Client: The target is a TusA family sulfurtransferase from Vibrio.

Target sequence: MKLKQLDAKSVKCPDLTVVVRRFIFREIASDCVAHVITCEPLSTERISHMVHQLEWELLSQHVENGEYHFLIRKP

Starting nanobody: DVQLQESGGGLVQAGGSLRLSCAASGTARFFLEKGWWRQAPGKEREFVARIDDDDNTELADSVKGRFTISIDSAENTLALQMNRLKPEDTAVYYCFARLSSDYWGQGTQVTVSS

Co-folded model of the target and the binder:
Amino acid sequence: MKLKQLDAKSVKCPDLTVVVRRFIFREIASDCVAHVITCEPLSTERISHMVHQLEWELLSQHVENGEYHFLIRKP
Amino acid sequence: DVQLQESGGGLVQAGGSLRLSCAASGTARFFLEKGWWRQAPGKEREFVARIDDDDNTELADSVKGRFTISIDSAENTLALQMNRLKPEDTAVYYCFARLSSDYWGQGTQVTVSS
């Protein structure tokens, strides 16, 4: 399993979902998992909605020390 | 917020050259547009150059043929090559990046002596 991280802690809405989408679309191959880190309070709602709409897989999500962590894979 | 940091400013004689650089956070590589604006004393901030997601460039008429905008191969560094500088180019130069929101650097002073 290959893991590629995006540190998006400095990105706020409305830009956040666009940045995350572009990262995964452009840089994440089918055998790779995206690890996205955010600080935006709406992250869980916005990112999970986007992942569902694009039919990607949200493998996990959690909050640690005010940081929102997402593992996302393309099918 | 996206962090943008300019460097490369300074004092140069008329006719000289300078190269400005803008270091950007890794997420800036996903933005639709990046560019440079400048502000001379007593004037409003004015457009200098931009480059979009498809590498299309635009320069202000006042700098065409003298300035070149480019992105480093790493896509984390935006550059402005400034040739044949004139005293009228004296200004604070700001790095700029855009998606839905606008992000600005803190500025670097360029002074062109006559």
């Amino acid at each position: 399993m290959k893991l590629k991280q995006l540190d998006a802690k400095s990105v706020k809405c409305p830009d956040l979902t666009v940045v995350v989408r572009r990262f995964i679309f452009r840089e994440i191959a089918s055998d790779c998992v995206a690890h996205v880190i955010t600080c935006e309070p709406l992250s869980t709602e916005r990112i999970s909605h986007m992942v569902h709409q694009l039919e990607w897989e949200l493998l996990s999500q959690h909050v640690e020390n005010g940081e929102y962590h997402f593992l996302i894979r393309k099918p | 917020d996206v962090q943008l940091q300019e460097s490369g400013g300074g004092l140069v004689q008329a006719g000289g050259s300078l190269r400005l650089s803008c270091a950007a956070s890794g997420t800036a590589r996903f933005f639709l547009e990046k560019g440079w604006w400048r502000q001379a004393p007593g004037k409003e901030r004015e457009f200098v150059a931009r480059i979009d997601d498809d590498d299309n460039t635009e320069l202000a008429d006042s700098v065409k043929g003298r300035f070149t905008i480019s992105i480093d191969s790493a896509e984390n560094t935006l550059a402005l090559q400034m040739n044949r500088l004139k005293p009228e180019d004296t200004a604070v130069y700001y790095c700029f990046a855009r998606l839905s929101s606008d992000y600005w650097g803190q500025g670097t002073q360029v002074t062109v002596s006559s």

Consultant: Every structure here is modelled, so each effect on binding is a prediction rather than a measurement.

Client: Should I expect F30M, in the binder's CDR1, to boost binding?

Consultant: No, expect a steep decline from the starting design, our first reference. F30 rests against target V19, R22, F23 and E27, and its backbone hydrogen-bonds to R22. With methionine, no reliable binding pose emerges, suggesting that a flexible chain cannot replace the broad, flat ring.

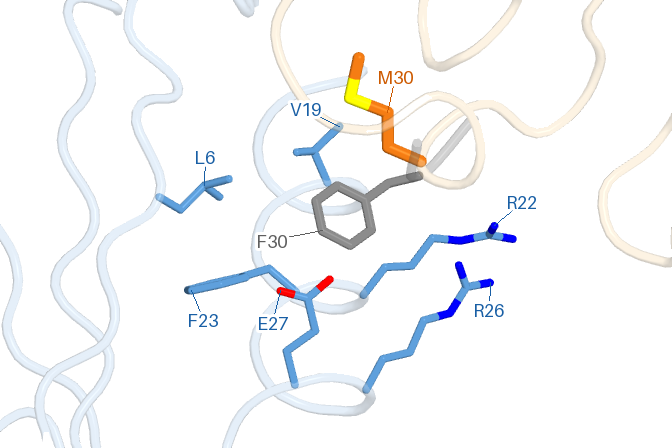
F30M overlaid on the reference pose near target V19, R22, F23 and E27, with the old side chain gray, the new one orange and target residues blue. Here and below, any dashes link polar atoms that lie close in one sampled model; the discussion ignores those that don't recur across predictions.

Client: Is the L99R variant, in CDR3, predicted to improve on the reference?

Consultant: No, it is a large step backward. Binder L99 sits against target D15 and V18. Arginine could in principle pair with D15, but the variant cannot be placed with confidence. A long, charged chain may be unwelcome beside the nonpolar valine.

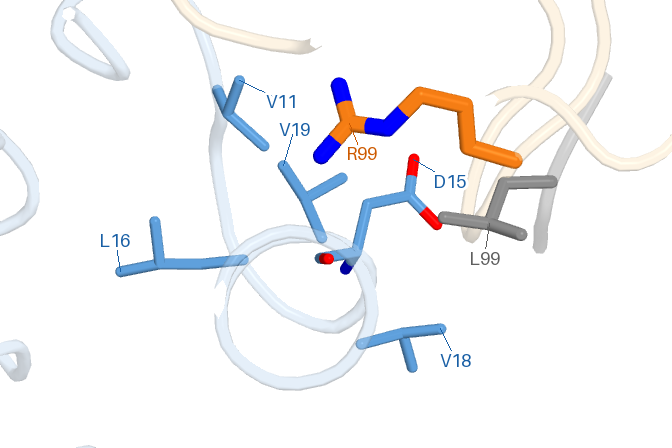
L99R overlaid on the reference pose near target D15 and V18.

Client: Does F30L weaken binding?

Consultant: Yes, it is predicted to, though less severely than F30M. Leucine keeps the position hydrophobic but probably covers less of the surface around target V19 and F23 than the ring does. Its own contacts are uncertain.

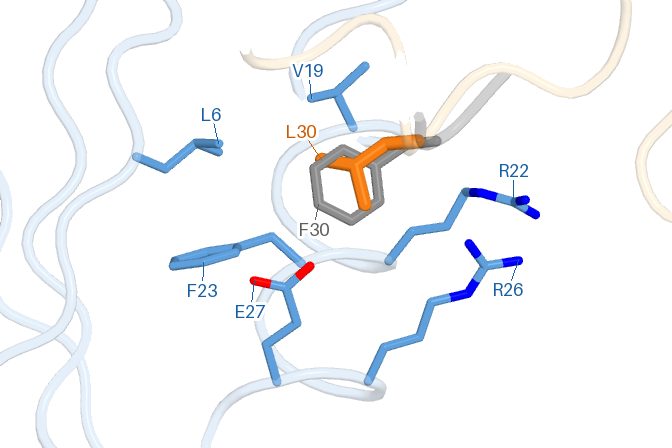
F30L beside target V19, R22, F23 and E27.

Client: Does R29D, in CDR1, undermine what the reference does well?

Consultant: Yes, it badly undermines predicted binding. Binder R29 forms a salt bridge with target E27. The variant has no dependable pose, but reversing the charge presumably turns that attraction into repulsion.

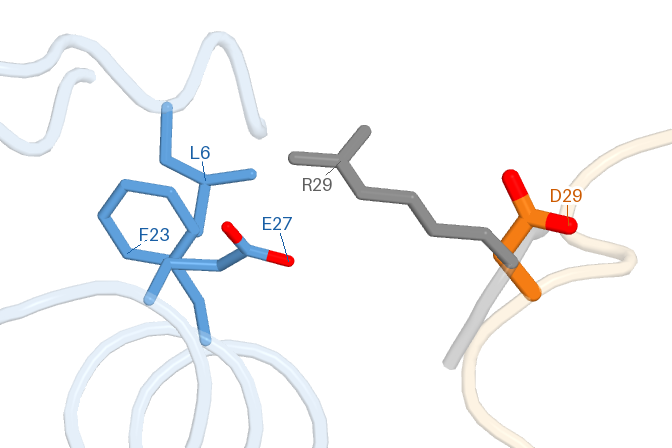
R29D beside target L6, F23 and E27.

Client: Tell me whether binding rises after Y103F in CDR3.

Consultant: No, predicted binding falls. Binder Y103 hydrogen-bonds to target D15, and phenylalanine keeps the ring while dropping the hydroxyl. The variant's placement is unclear, but so small a change points to the hydroxyl as useful.

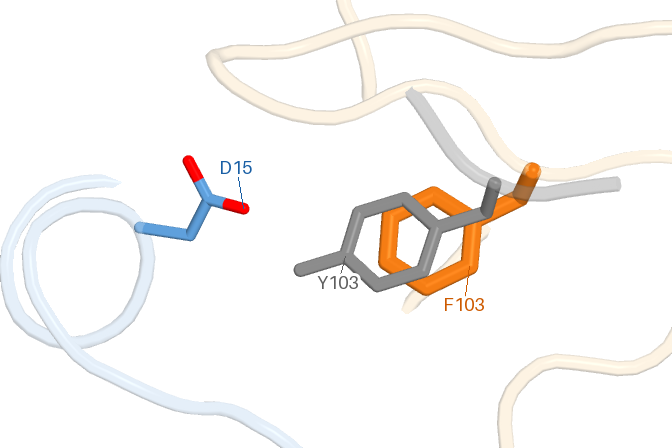
Y103F beside target D15.

Client: If D53Y goes into the binder's CDR2, is the complex more or less stable?

Consultant: Much less stable, by prediction. In the reference, D53 forms salt bridges with target R22 and R26. Tyrosine removes the charge and adds bulk, and either could explain why no convincing complex appears.

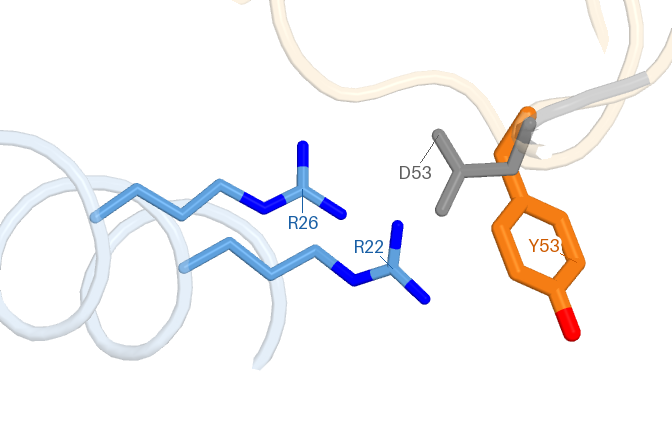
D53Y overlaid on the reference pose near target R22 and R26.

Client: Should I expect a boost from L99F?

Consultant: No, expect a sharp decline. Leucine's fit against target D15 and V18 gives way to an unreliable pose. Hydrophobicity alone seems insufficient here, and a rigid ring may have an unsuitable shape.

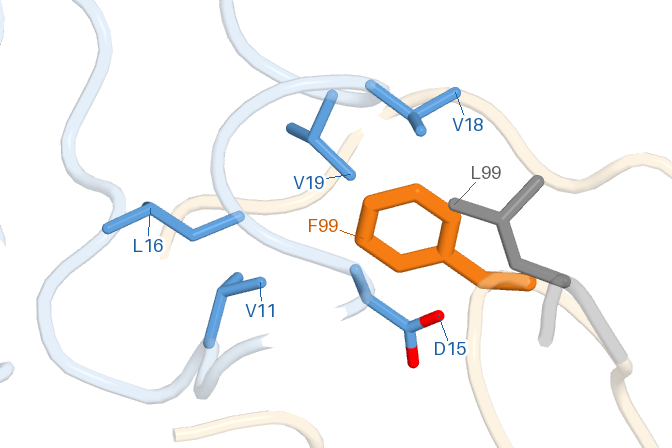
L99F overlaid on the reference pose near target D15, V18 and V19.

Client: Is the L99Y variant predicted to be an improvement?

Consultant: No, it is a major setback. Tyrosine offers a hydroxyl that might reach target D15, yet no trustworthy arrangement replaces leucine's packing. The ring is probably the obstacle again.

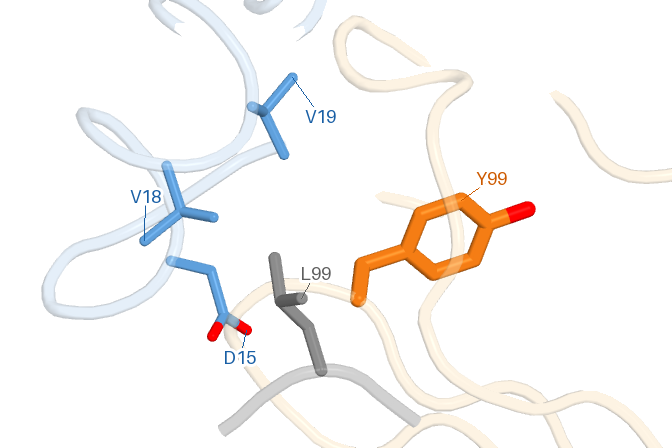
L99Y overlaid on the reference pose near target D15, V18 and V19.

Client: Does D53S weaken binding?

Consultant: Yes, modelled binding weakens, though less than with D53Y. Serine cannot reproduce the salt bridges to target R22 and R26, and the pose is in doubt. Together, these mutations suggest that losing the charge hurts this reference and that bulk adds to the cost.

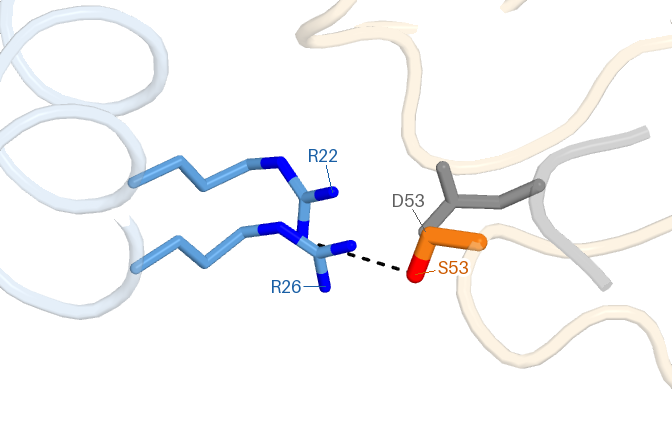
D53S beside target R22 and R26.

Client: Does R29N undermine the reference?

Consultant: Yes, predicted binding suffers greatly, and the pose is unresolved. Asparagine is neutral, so repulsion cannot be the whole story at this position. The likelier common cause is the loss of arginine's reach and positive charge toward target E27.

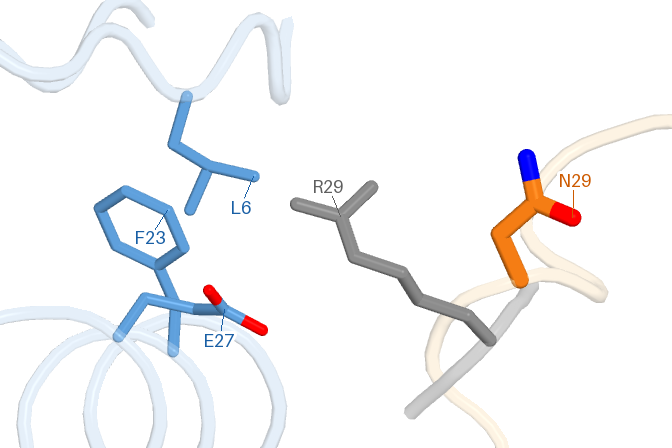
R29N beside target L6, F23 and E27.

Client: Does binding rise after Y103K?

Consultant: No, it is expected to fall a long way. Lysine might seem a natural substitute for tyrosine's hydrogen bond to target D15, but no credible pose supports that pairing. Since it fares worse than phenylalanine, the ring probably matters as well as the hydroxyl.

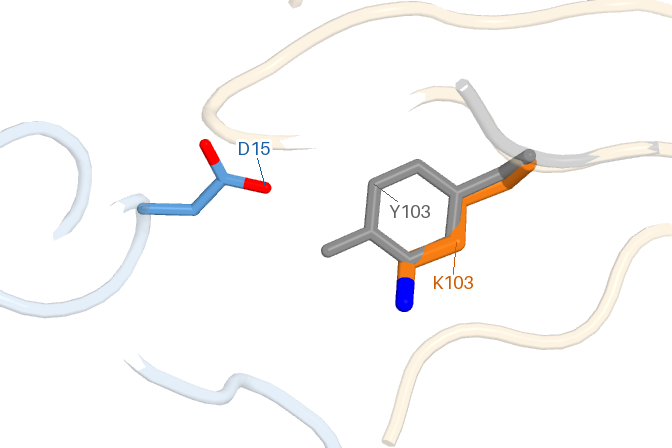
Y103K overlaid on the reference pose near target D15.

Client: With L32D in the binder's CDR1, is the complex more or less stable?

Consultant: More stable in the prediction, so this variant becomes the reference. Where L32 simply leans on target R22, D32 forms a salt bridge with it, a charge match that plausibly explains the gain.

Other contacts shift too. Binder D1 gains hydrogen bonds to target S10, while coming close to the like charge of target D7. Binder D53 loses its salt bridges to target R22 and R26, so D32 appears to take over as the acidic partner of R22.

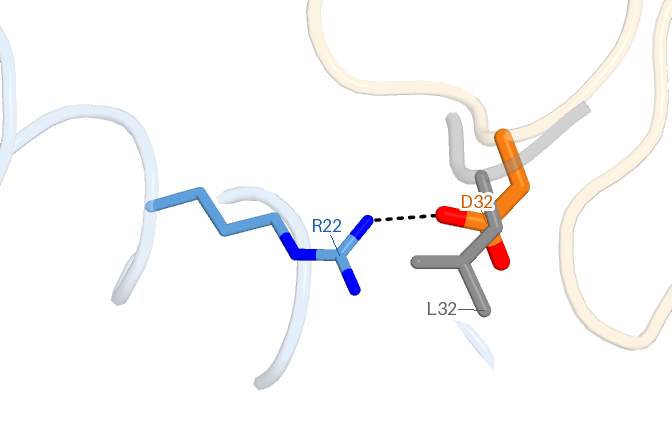
L32D beside target R22.

Client: Should I expect T27S, in CDR1, to boost binding on top of L32D?

Consultant: No, expect essentially no change, and the reference keeps threonine. Binder T27 touches target L6, A8, V11 and V19, whereas serine, lacking the methyl group, hydrogen-bonds to the backbone of target D7. The new bond may offset the lost packing.

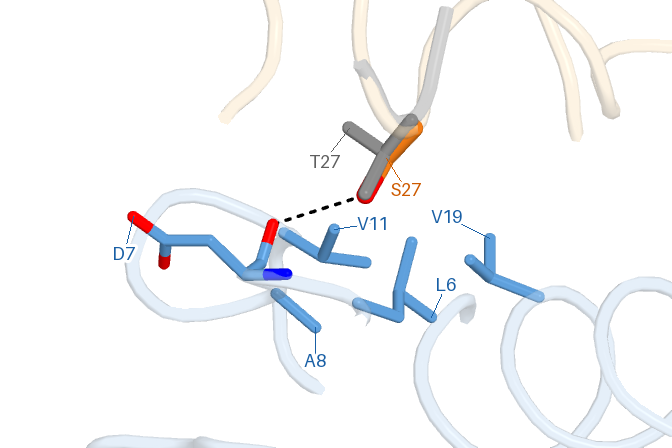
T27S among target L6, D7, A8, V11 and V19.

Client: Is the S100I variant, in CDR3, predicted to improve on the reference?

Consultant: No, it is roughly equal and is not carried forward. Binder S100 hydrogen-bonds to target D15 through both side chain and backbone. Isoleucine keeps the backbone bond and trades the other for contact with target P14, apparently an even exchange. Binder D1 also loses the contacts it gains with L32D.

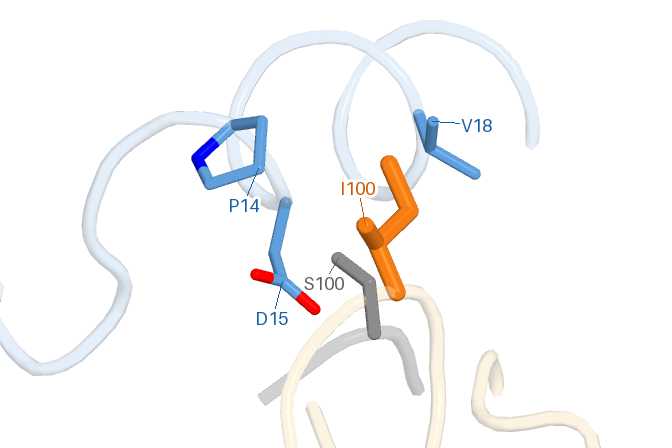
S100I beside target P14, D15 and V18.

Client: Does L99W weaken binding?

Consultant: Yes, the predicted loss is large, and the binder finds no well-defined position. Like arginine, phenylalanine and tyrosine, tryptophan is bigger than leucine, which suggests limited room against target D15 and V18.

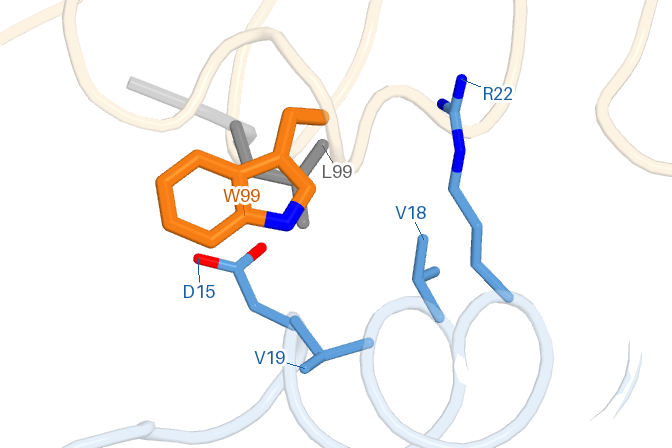
L99W beside target D15, V18, V19 and R22.

Client: Does T27P undermine what the reference does well?

Consultant: No, it builds on it, improving predicted binding and becoming the reference. Proline keeps threonine's contacts with target L6 and V11 but gives up A8 and V19. Binder D1 loses its added hydrogen bonds to target S10, along with its unfavorable closeness to target D7. These contacts do not clearly explain the gain. Proline restricts the backbone and may hold CDR1 in a suitable shape.

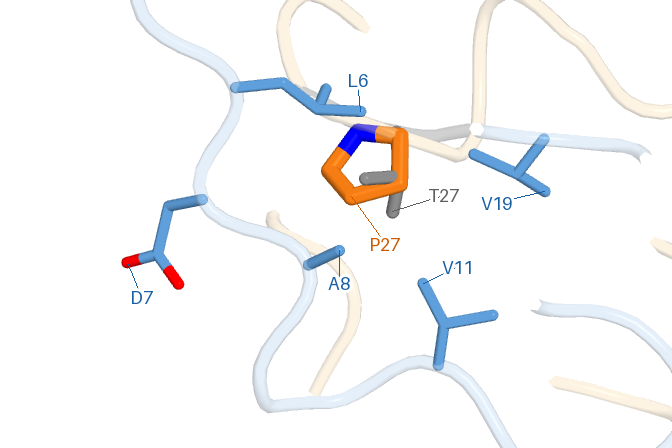
T27P among target L6, D7, A8, V11 and V19.

Client: Which design is best overall?

Consultant: The one carrying L32D and T27P, which has a confidently modelled interface and is predicted to bind far better than the start.

Its sequence: DVQLQESGGGLVQAGGSLRLSCAASGPARFFDEKGWWRQAPGKEREFVARIDDDDNTELADSVKGRFTISIDSAENTLALQMNRLKPEDTAVYYCFARLSSDYWGQGTQVTVSS

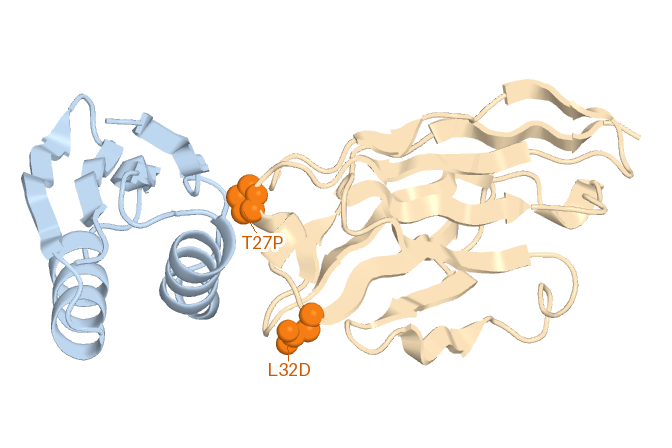
The final complex, with the target pale blue, the binder pale orange and the L32D and T27P side chains as orange spheres.

Client: What does this target want from a binder?

Consultant: The predictions favor matched charges and well-sized hydrophobic groups along the target's helical surface. In CDR1, that means R29 opposite target E27, aromatic F30 against target R22, F23, R26 and E27, and acidic D32 opposite target R22. Proline is favored at binder position 27, beside target L6 and V11. Binder F31 covers target V19, though no mutation tests it.

In CDR3, they favor leucine at 99 against target D15 and V18, with binder S100, S101 and Y103 hydrogen-bonding to D15. Tyrosine is preferred at 103, where it also contacts target K12 in the final design, while position 100 tolerates isoleucine.

They argue against enlarging binder L99, removing the charge of R29, or giving up the ring of F30 or the hydroxyl and ring of Y103. Replacing binder D53 is also unfavorable in the starting design, though whether it still matters alongside D32 is untested.